Biochemist: The target is an Spx/MgsR family RNA polymerase-binding regulatory protein from Alphaproteobacteria, possibly just one domain, and the binder is a nanobody.

Target sequence: MLKMFGLKKCSTCQKAMGYLDEKRKAYHFSDVKEDELSKDQVAKWSKALGGWEKMINRAGYTWRGLPKAETENLTEAKAVTLALKNPSLIRRPLIEHKDGSVTVGFSEKVRGFIG

Starting nanobody: QVQLVESGGGLVQAGGSLRLSCVVSGSLSGVLSMGWYRQAPGKQRELVAAIYINGYKYYVDSVKGRFTISKDNAKKTVYLQMNSLKPEDTADYFCNLLLFRKGLERVWGQGTQVTVSS

Structure prediction before any mutation:
Amino acid sequence: MLKMFGLKKCSTCQKAMGYLDEKRKAYHFSDVKEDELSKDQVAKWSKALGGWEKMINRAGYTWRGLPKAETENLTEAKAVTLALKNPSLIRRPLIEHKDGSVTVGFSEKVRGFIG
Amino acid sequence: QVQLVESGGGLVQAGGSLRLSCVVSGSLSGVLSMGWYRQAPGKQRELVAAIYINGYKYYVDSVKGRFTISKDNAKKTVYLQMNSLKPEDTADYFCNLLLFRKGLERVWGQGTQVTVSS
Repeated sequence: MLKMFGLKKCSTCQKAMGYLDEKRKAYHFSDVKEDELSKDQVAKWSKALGGWEKMINRAGYTWRGLPKAETENLTEAKAVTLALKNPSLIRRPLIEHKDGSVTVGFSEKVRGFIG
Repeated sequence: QVQLVESGGGLVQAGGSLRLSCVVSGSLSGVLSMGWYRQAPGKQRELVAAIYINGYKYYVDSVKGRFTISKDNAKKTVYLQMNSLKPEDTADYFCNLLLFRKGLERVWGQGTQVTVSS
């Protein structure tokens, strides 16, 4: 079953729900600010995506509001800890596909992968 | 506990219009979307339109430009304005809430029949 992670009020997440509902795809949804995320889960996402840079949104308000000391010289471990502390940094929607692969956003490539 | 009651279905000639209403009883806390599905005899229930918590509206291609979904939060009511109706729109129409509380769940109404004659 497809698992979607994001925020309830995220417009891209809502667009993804509409697409999945139209296609009759079963899915779970978790709000990353309301539901607990584990360190292991976030680390697995980062690895599956090919590194923390592909998981973390550095263009948004949350990133820009962080102290330079917290955002400079990130390792995978530091980035996972930062994402746990600031879940809105995780690109949305984050989707765990049935085959274990992970995607972020809801581009045409992601829609094509879903079918 | 949340309950949904649909109304506004009926018999209409092709090209005509109907407006469906769905009244929600109970709390809207946790609602992600309000929407309309339809089911024709021998077919699977399919999405028609949904309105999401921040106002985003989703329509299936077959109804775009003909159907309009809207809501009235004060009356806890979701509407489906159906214009330029075709015989292919004939179905039972079901109101649906998508809720996120302790997981994702859906609440369904009992349905209202729309029959479009040629």

Where is the site?

Structural biologist: It covers the target's helical residues S11, Q14, K15, M17, G18, Y19, D21 and E22, strand residues Y27, F29 and D31, and loop residues K8, K9 and R24. Numbering is sequential along each chain, with no antibody scheme. All structures and binding effects here are computed predictions rather than laboratory measurements.

Biochemist: Each trial is compared with the parent sequence, the best design so far. The first is I53D, in the nanobody's CDR2, where isoleucine lies against the target's K9. What happens?

Structural biologist: It is predicted to weaken binding, and no reliable pose emerges. Aspartate might seem a natural partner for lysine, but isoleucine probably uses the hydrocarbon part of that side chain, which a short, charged group covers poorly.

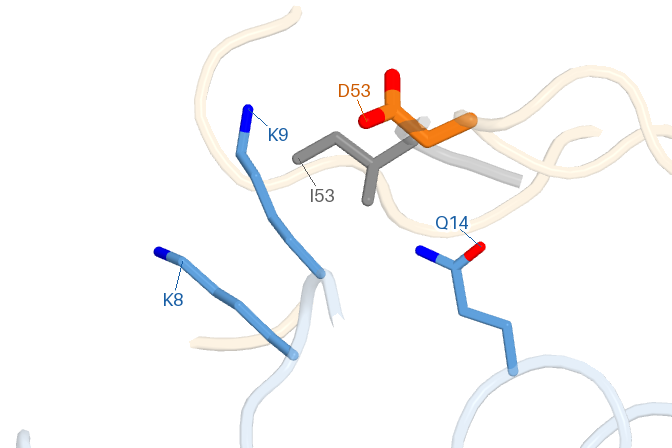
I53D near the target's K8, K9 and Q14, with the old side chain gray, the new one orange and target residues blue. Each close-up shows one of several predicted models, with close polar atoms joined by dashes; the text counts only contacts that most of the models share.

Biochemist: Next door, Y52 rests on the target's Q14 and M17 and hydrogen-bonds to the G18 backbone. What about Y52P?

Structural biologist: Predicted binding weakens, and the nanobody's placement becomes uncertain. Proline has neither tyrosine's reach nor its hydroxyl, and may also distort CDR2.

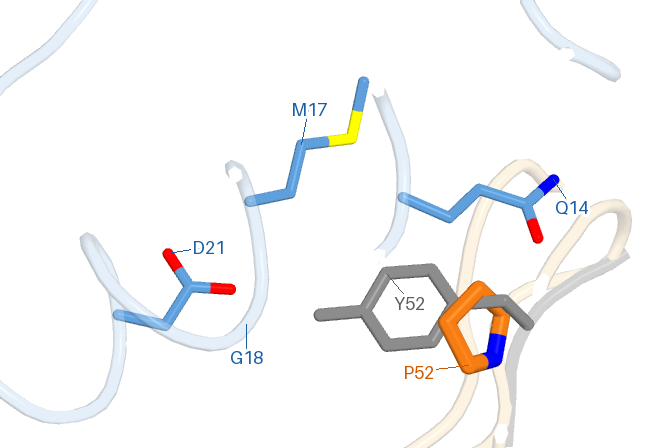
Y52P laid onto the parent's pose, with target Q14, M17, G18 and D21.

Biochemist: Y56 in CDR2 leans on the target's Q14 and K15, while R106 in CDR3 forms a salt bridge with its D21. How does Y56I/R106Y fare?

Structural biologist: The pair is predicted to weaken binding and gives no dependable complex. It removes both a ring from the helix surface and a charge pair, so either loss could be responsible.

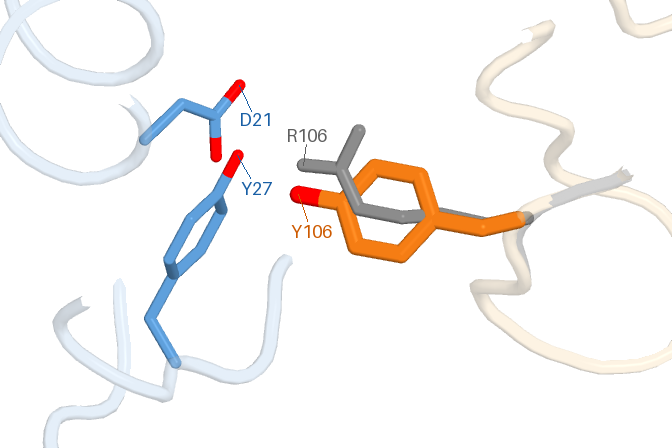
R106Y laid onto the parent's pose, with target D21 and Y27.

Biochemist: And Y58G? That CDR2 tyrosine covers the target's G18, Y19 and E22, and hydrogen-bonds to E22.

Structural biologist: Weaker binding is predicted, without a settled pose. The target's G18 has no side chain, leaving room for a ring to lie close to the helix. A glycine on the nanobody presumably leaves that space empty.

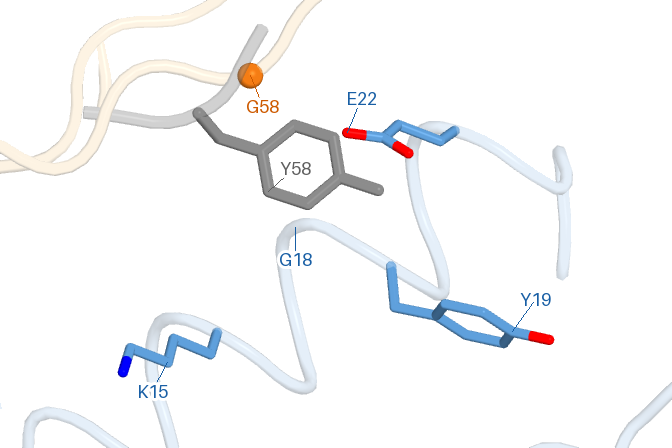
Y58G beside target K15, G18, Y19 and E22.

Biochemist: Y52Q puts an amide where the ring meets the target's Q14, M17 and G18. What follows?

Structural biologist: This is predicted to weaken binding, and the docking is unreliable. Glutamine can form hydrogen bonds, but it is flexible and probably a poor replacement for a broad face against methionine.

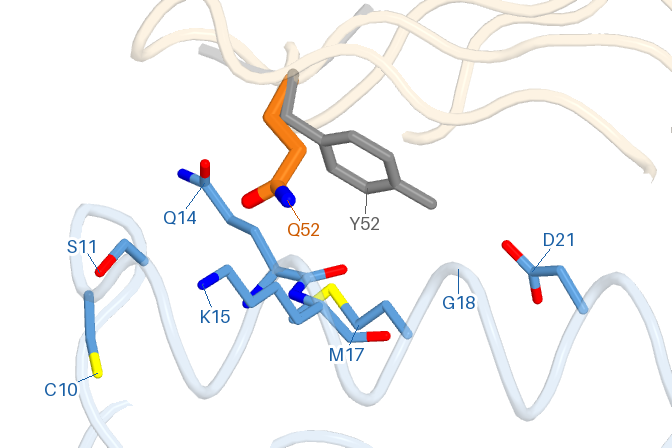
Y52Q laid onto the parent's pose, with target residues including Q14, M17 and G18.

Biochemist: What about Y52L, a hydrophobic side chain for the same Q14 and M17 surface?

Structural biologist: Again, predicted binding weakens and no clear pose results. Hydrophobicity alone seems insufficient. Leucine is shorter, is not flat and cannot supply the hydrogen bond to the target's backbone.

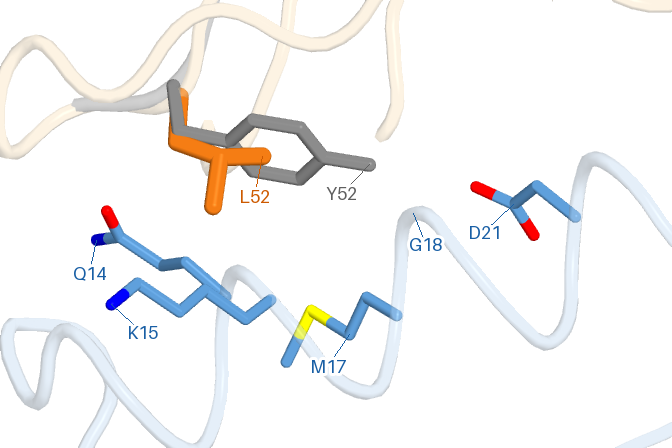
Y52L laid onto the parent's pose, with target residues including Q14, M17 and G18.

Biochemist: Y56L changes only the tyrosine lying against the target's Q14 and K15. What does it do?

Structural biologist: It is predicted to weaken binding, leaving the arrangement in doubt. A flat ring may cover those long side chains better than a branched group, and can interact favorably with lysine's positive charge.

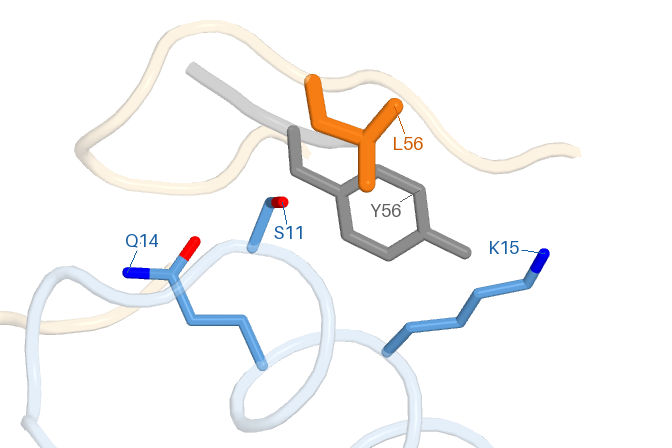
Y56L near target S11, Q14 and K15.

Biochemist: L98 in CDR3 only grazes the target's D21 and Y27. How about L98Y?

Structural biologist: The prediction is weaker binding, with no trustworthy pose. Such light contacts explain little, though a larger ring might crowd the interface or disturb CDR3.

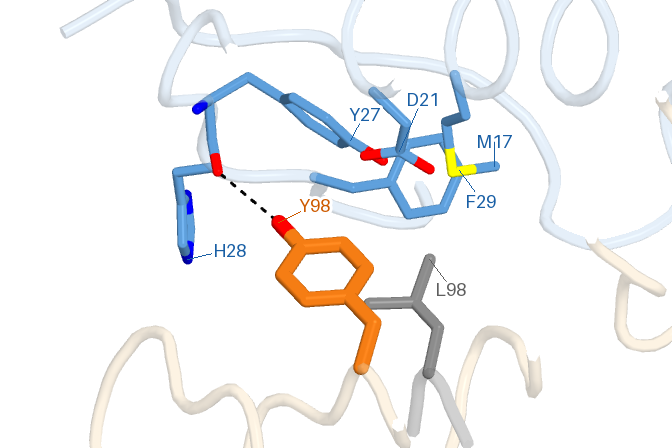
L98Y with target residues including M17, D21 and Y27.

Biochemist: Also in CDR3, F100 sits against the target's F29. What does F100L do?

Structural biologist: It is predicted to strengthen binding greatly, and becomes the parent sequence. L100 still meets F29, so that contact does not require two aromatic rings. The smaller side chain may fit more comfortably, although the contacts alone do not account for so large a gain.

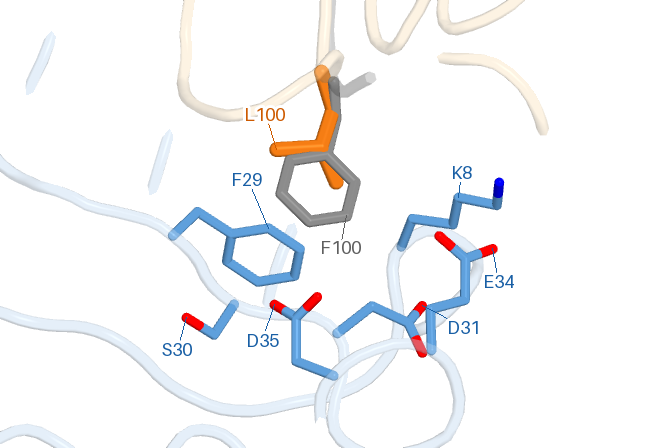
F100L with target residues including K8, F29 and D31.

Biochemist: On that background, Y56F removes the hydroxyl from the ring touching the target's Q14 and K15. What is the result?

Structural biologist: Predicted binding strengthens, and this substitution is carried forward too. F56 keeps both contacts, and the nanobody's L100 now also reaches the target's K8. Since leucine fares worse than tyrosine at 56, the ring appears to be the useful part. The hydroxyl has no evident hydrogen-bond partner on the target and may cost something to shield from water.

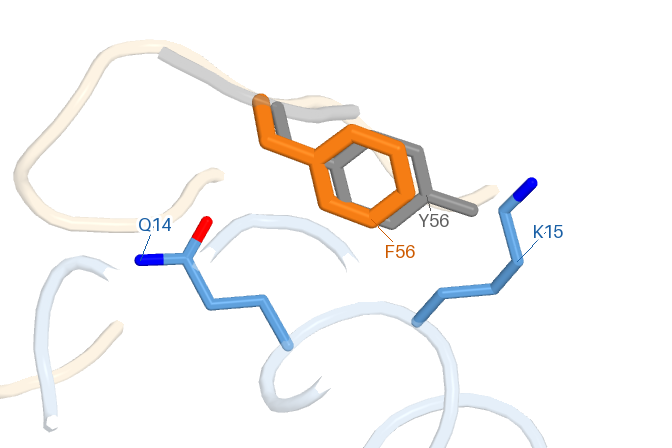
Y56F beside target Q14 and K15.

Biochemist: Next is F56W/Y58F. F56 touches the target's Q14 and K15, and Y58 spans G18, Y19 and E22, with its hydrogen bond to E22. How does it compare?

Structural biologist: Predicted binding is essentially unchanged, so the parent sequence stays. W56 adds contact with G18, while F58 retains only E22, without the hydrogen bond. The nanobody's Y52 now lies against G18 and hydrogen-bonds to D21 instead of the G18 backbone, its I53 gains Q14, and its V60 loses E22. Gains and losses may cancel, but the two substitutions cannot be judged separately.

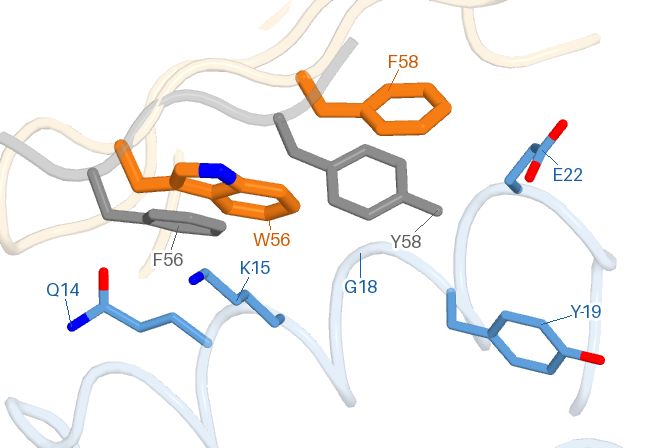
F56W/Y58F with target Q14, K15, G18, Y19 and E22.

Biochemist: What about F56E/R106P, replacing the ring on the target's Q14 and K15 and the arginine paired with its D21?

Structural biologist: Together they are predicted to weaken binding sharply, and no credible pose remains. Glutamate could in principle pair with K15, but it gives up the flat surface, while proline removes the salt bridge and constrains the backbone. Either or both may matter.

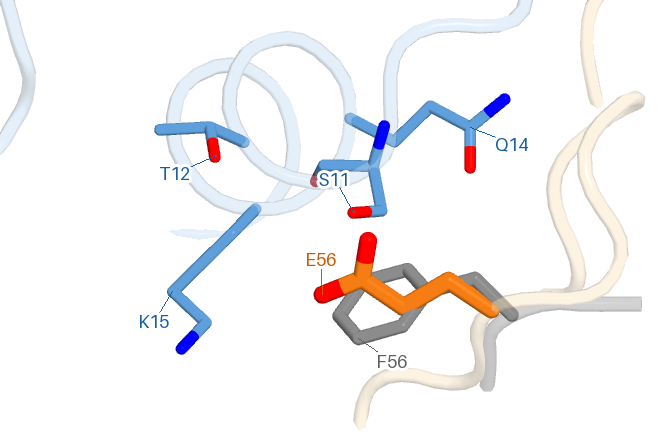
F56E laid onto the parent's pose, with target S11, T12, Q14 and K15.

Biochemist: Y52W brings a larger ring to the tyrosine's place against the target's Q14, M17 and G18 backbone. What is predicted?

Structural biologist: Much weaker binding. W52 still touches Q14 and M17, but the hydrogen bond to G18 disappears, as does the contact between the nanobody's L100 and the target's K8. With the proline, glutamine and leucine results, this suggests that the position needs tyrosine's particular combination of shape and hydroxyl.

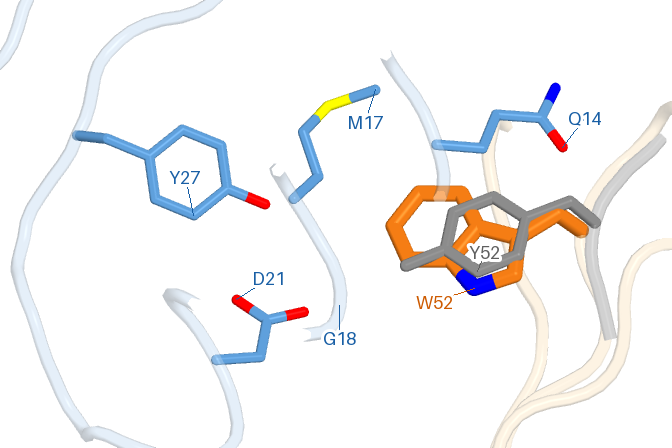
Y52W with target Q14, M17, G18, D21 and Y27.

Biochemist: L32 in CDR1 contacts the target's K8 and M17, and I53 now contacts K8 and K9. How does L32F/I53L do?

Structural biologist: It is predicted to weaken binding substantially. Both new residues keep the same partners, and the nanobody's Y52 even gains a hydrogen bond to the target's D21, so the contacts do not explain the drop. Extra bulk at 32 or altered branching at 53 might strain the fit.

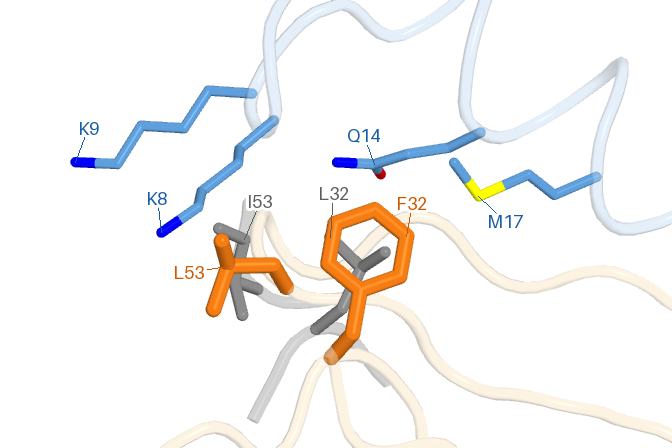
L32F/I53L with target K8, K9, Q14 and M17.

Biochemist: N54 in CDR2 nestles against the target's K9 and hydrogen-bonds to its backbone. What happens with N54D?

Structural biologist: Predicted binding weakens markedly, and the pose cannot be trusted. Aspartate is nearly the same size, but lacks the amide's hydrogen-bond donor and is costly to bury. As at 53, nearby target lysines seem not to be enough to make an acid welcome.

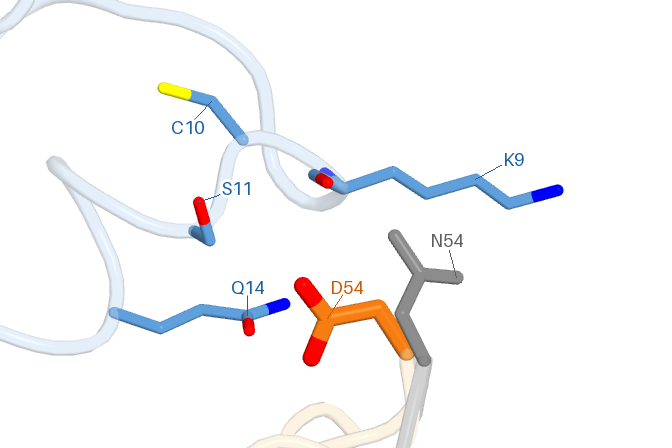
N54D laid onto the parent's pose, with target K9, C10, S11 and Q14.

Biochemist: Y52A/L104M changes the tyrosine on the target's Q14, M17 and G18, along with a CDR3 leucine against its Y27 and F29. What then?

Structural biologist: The combination is predicted to weaken binding severely, with no convincing complex. Losing the tyrosine could suffice, given the other results at 52, so this says little about methionine at 104.

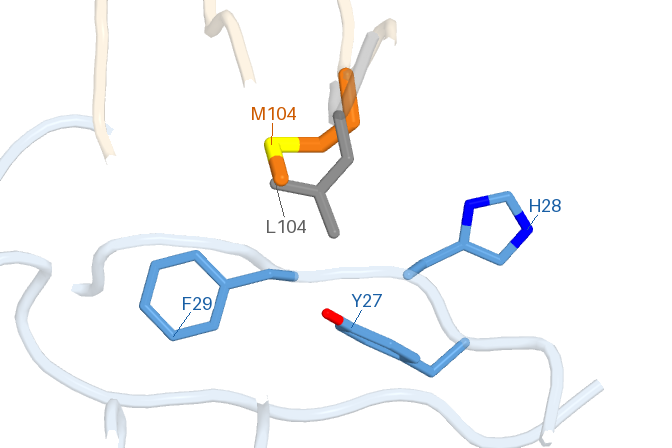
L104M laid onto the parent's pose, with target Y27, H28 and F29.

Biochemist: Neither K57 in CDR2 nor R101 in CDR3 keeps a consistent contact with the target. What does K57A/R101K do?

Structural biologist: It is predicted to strengthen binding, and both substitutions join the parent sequence. Neither new residue engages the target consistently. The nanobody's framework Q44 actually loses its hydrogen bond to the target's R24, and L100 loses K8. The contacts offer no explanation. Loop shape or reduced positive charge near a lysine-rich site might contribute, but neither substitution can take the credit alone.

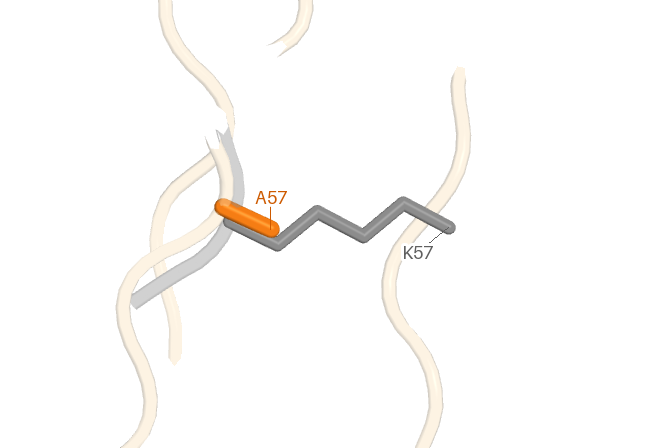
K57A, with no target residue close enough to be drawn.

Biochemist: R106L replaces just the arginine that forms the salt bridge with the target's D21. What is the outcome?

Structural biologist: It is predicted to weaken binding considerably. The nanobody adopts a different pose, in which L106 merely brushes the target's F29 and S30. The charge pair probably helps set the orientation, which also fits the results for the pairs containing R106Y and R106P.

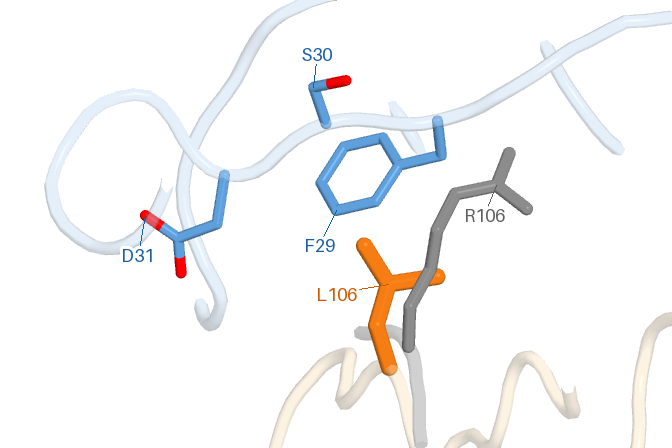
R106L with the parent laid onto the new pose, near target F29, S30 and D31.

Biochemist: In this parent sequence, N54 hydrogen-bonds to the target's K9 backbone and Q14, and F56 lies against S11, Q14 and K15. What about N54Y/F56A?

Structural biologist: Far weaker binding is predicted, with no well-defined pose. A bulky ring replaces the small amide, while alanine uncovers the helix. Both are plausible causes, and this trial cannot separate them.

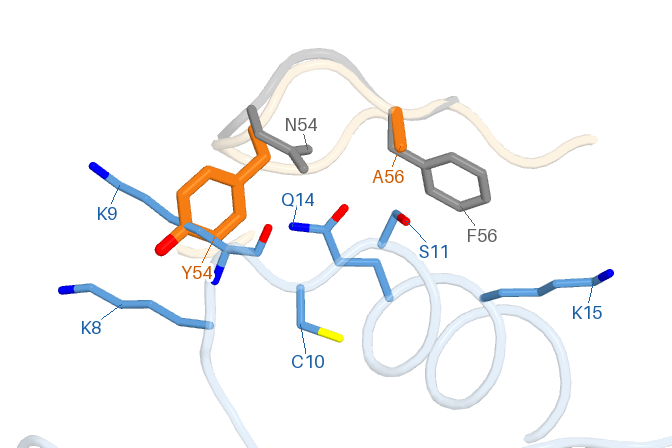
N54Y/F56A laid onto the parent's pose, with target residues including K9, S11, Q14 and K15.

Biochemist: Which design is best overall?

Structural biologist: The one carrying Y56F/K57A/F100L/R101K. It is predicted to bind much more strongly than the starting nanobody, and its modelled interface is well defined.

Final sequence: QVQLVESGGGLVQAGGSLRLSCVVSGSLSGVLSMGWYRQAPGKQRELVAAIYINGFAYYVDSVKGRFTISKDNAKKTVYLQMNSLKPEDTADYFCNLLLLKKGLERVWGQGTQVTVSS

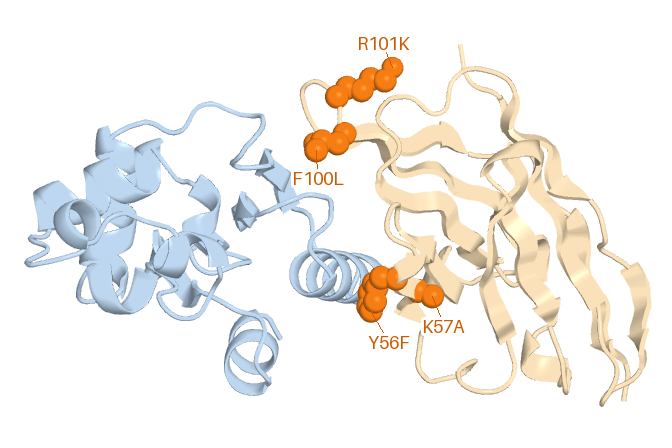
The final complex, with the target pale blue, the nanobody pale orange and the side chains that differ from the start as orange spheres.

Biochemist: So what does this target want from a binder?

Structural biologist: The predictions favor aromatic rings along its helix: the nanobody's Y52 against Q14, M17 and G18, F56 against S11, Q14 and K15, and Y58 over G18, Y19 and E22. Position 52 appears to need tyrosine specifically, while W56 and F58 are tolerated together. They also favor a neutral amide at 54 for the target's K9 backbone and Q14, and arginine at 106 for its D21.

Around these, the favored side chains are aliphatic: the nanobody's L32 and I53 by the target's K8, K9 and M17, and L100 and L104 by its F29 and Y27. Framework residues Q44, R45, L47 and V60 meet the target's D21, E22 and R24, but go untested. Away from the contacts, A57 and K101 are favored as a pair.

The predictions argue against acids at 53 or 54, removing the rings at 52, 56 or 58, and giving up the salt bridge. They also disfavor extra bulk, such as tryptophan at 52, tyrosine at 98 or phenylalanine at 100, and the L32F/I53L combination.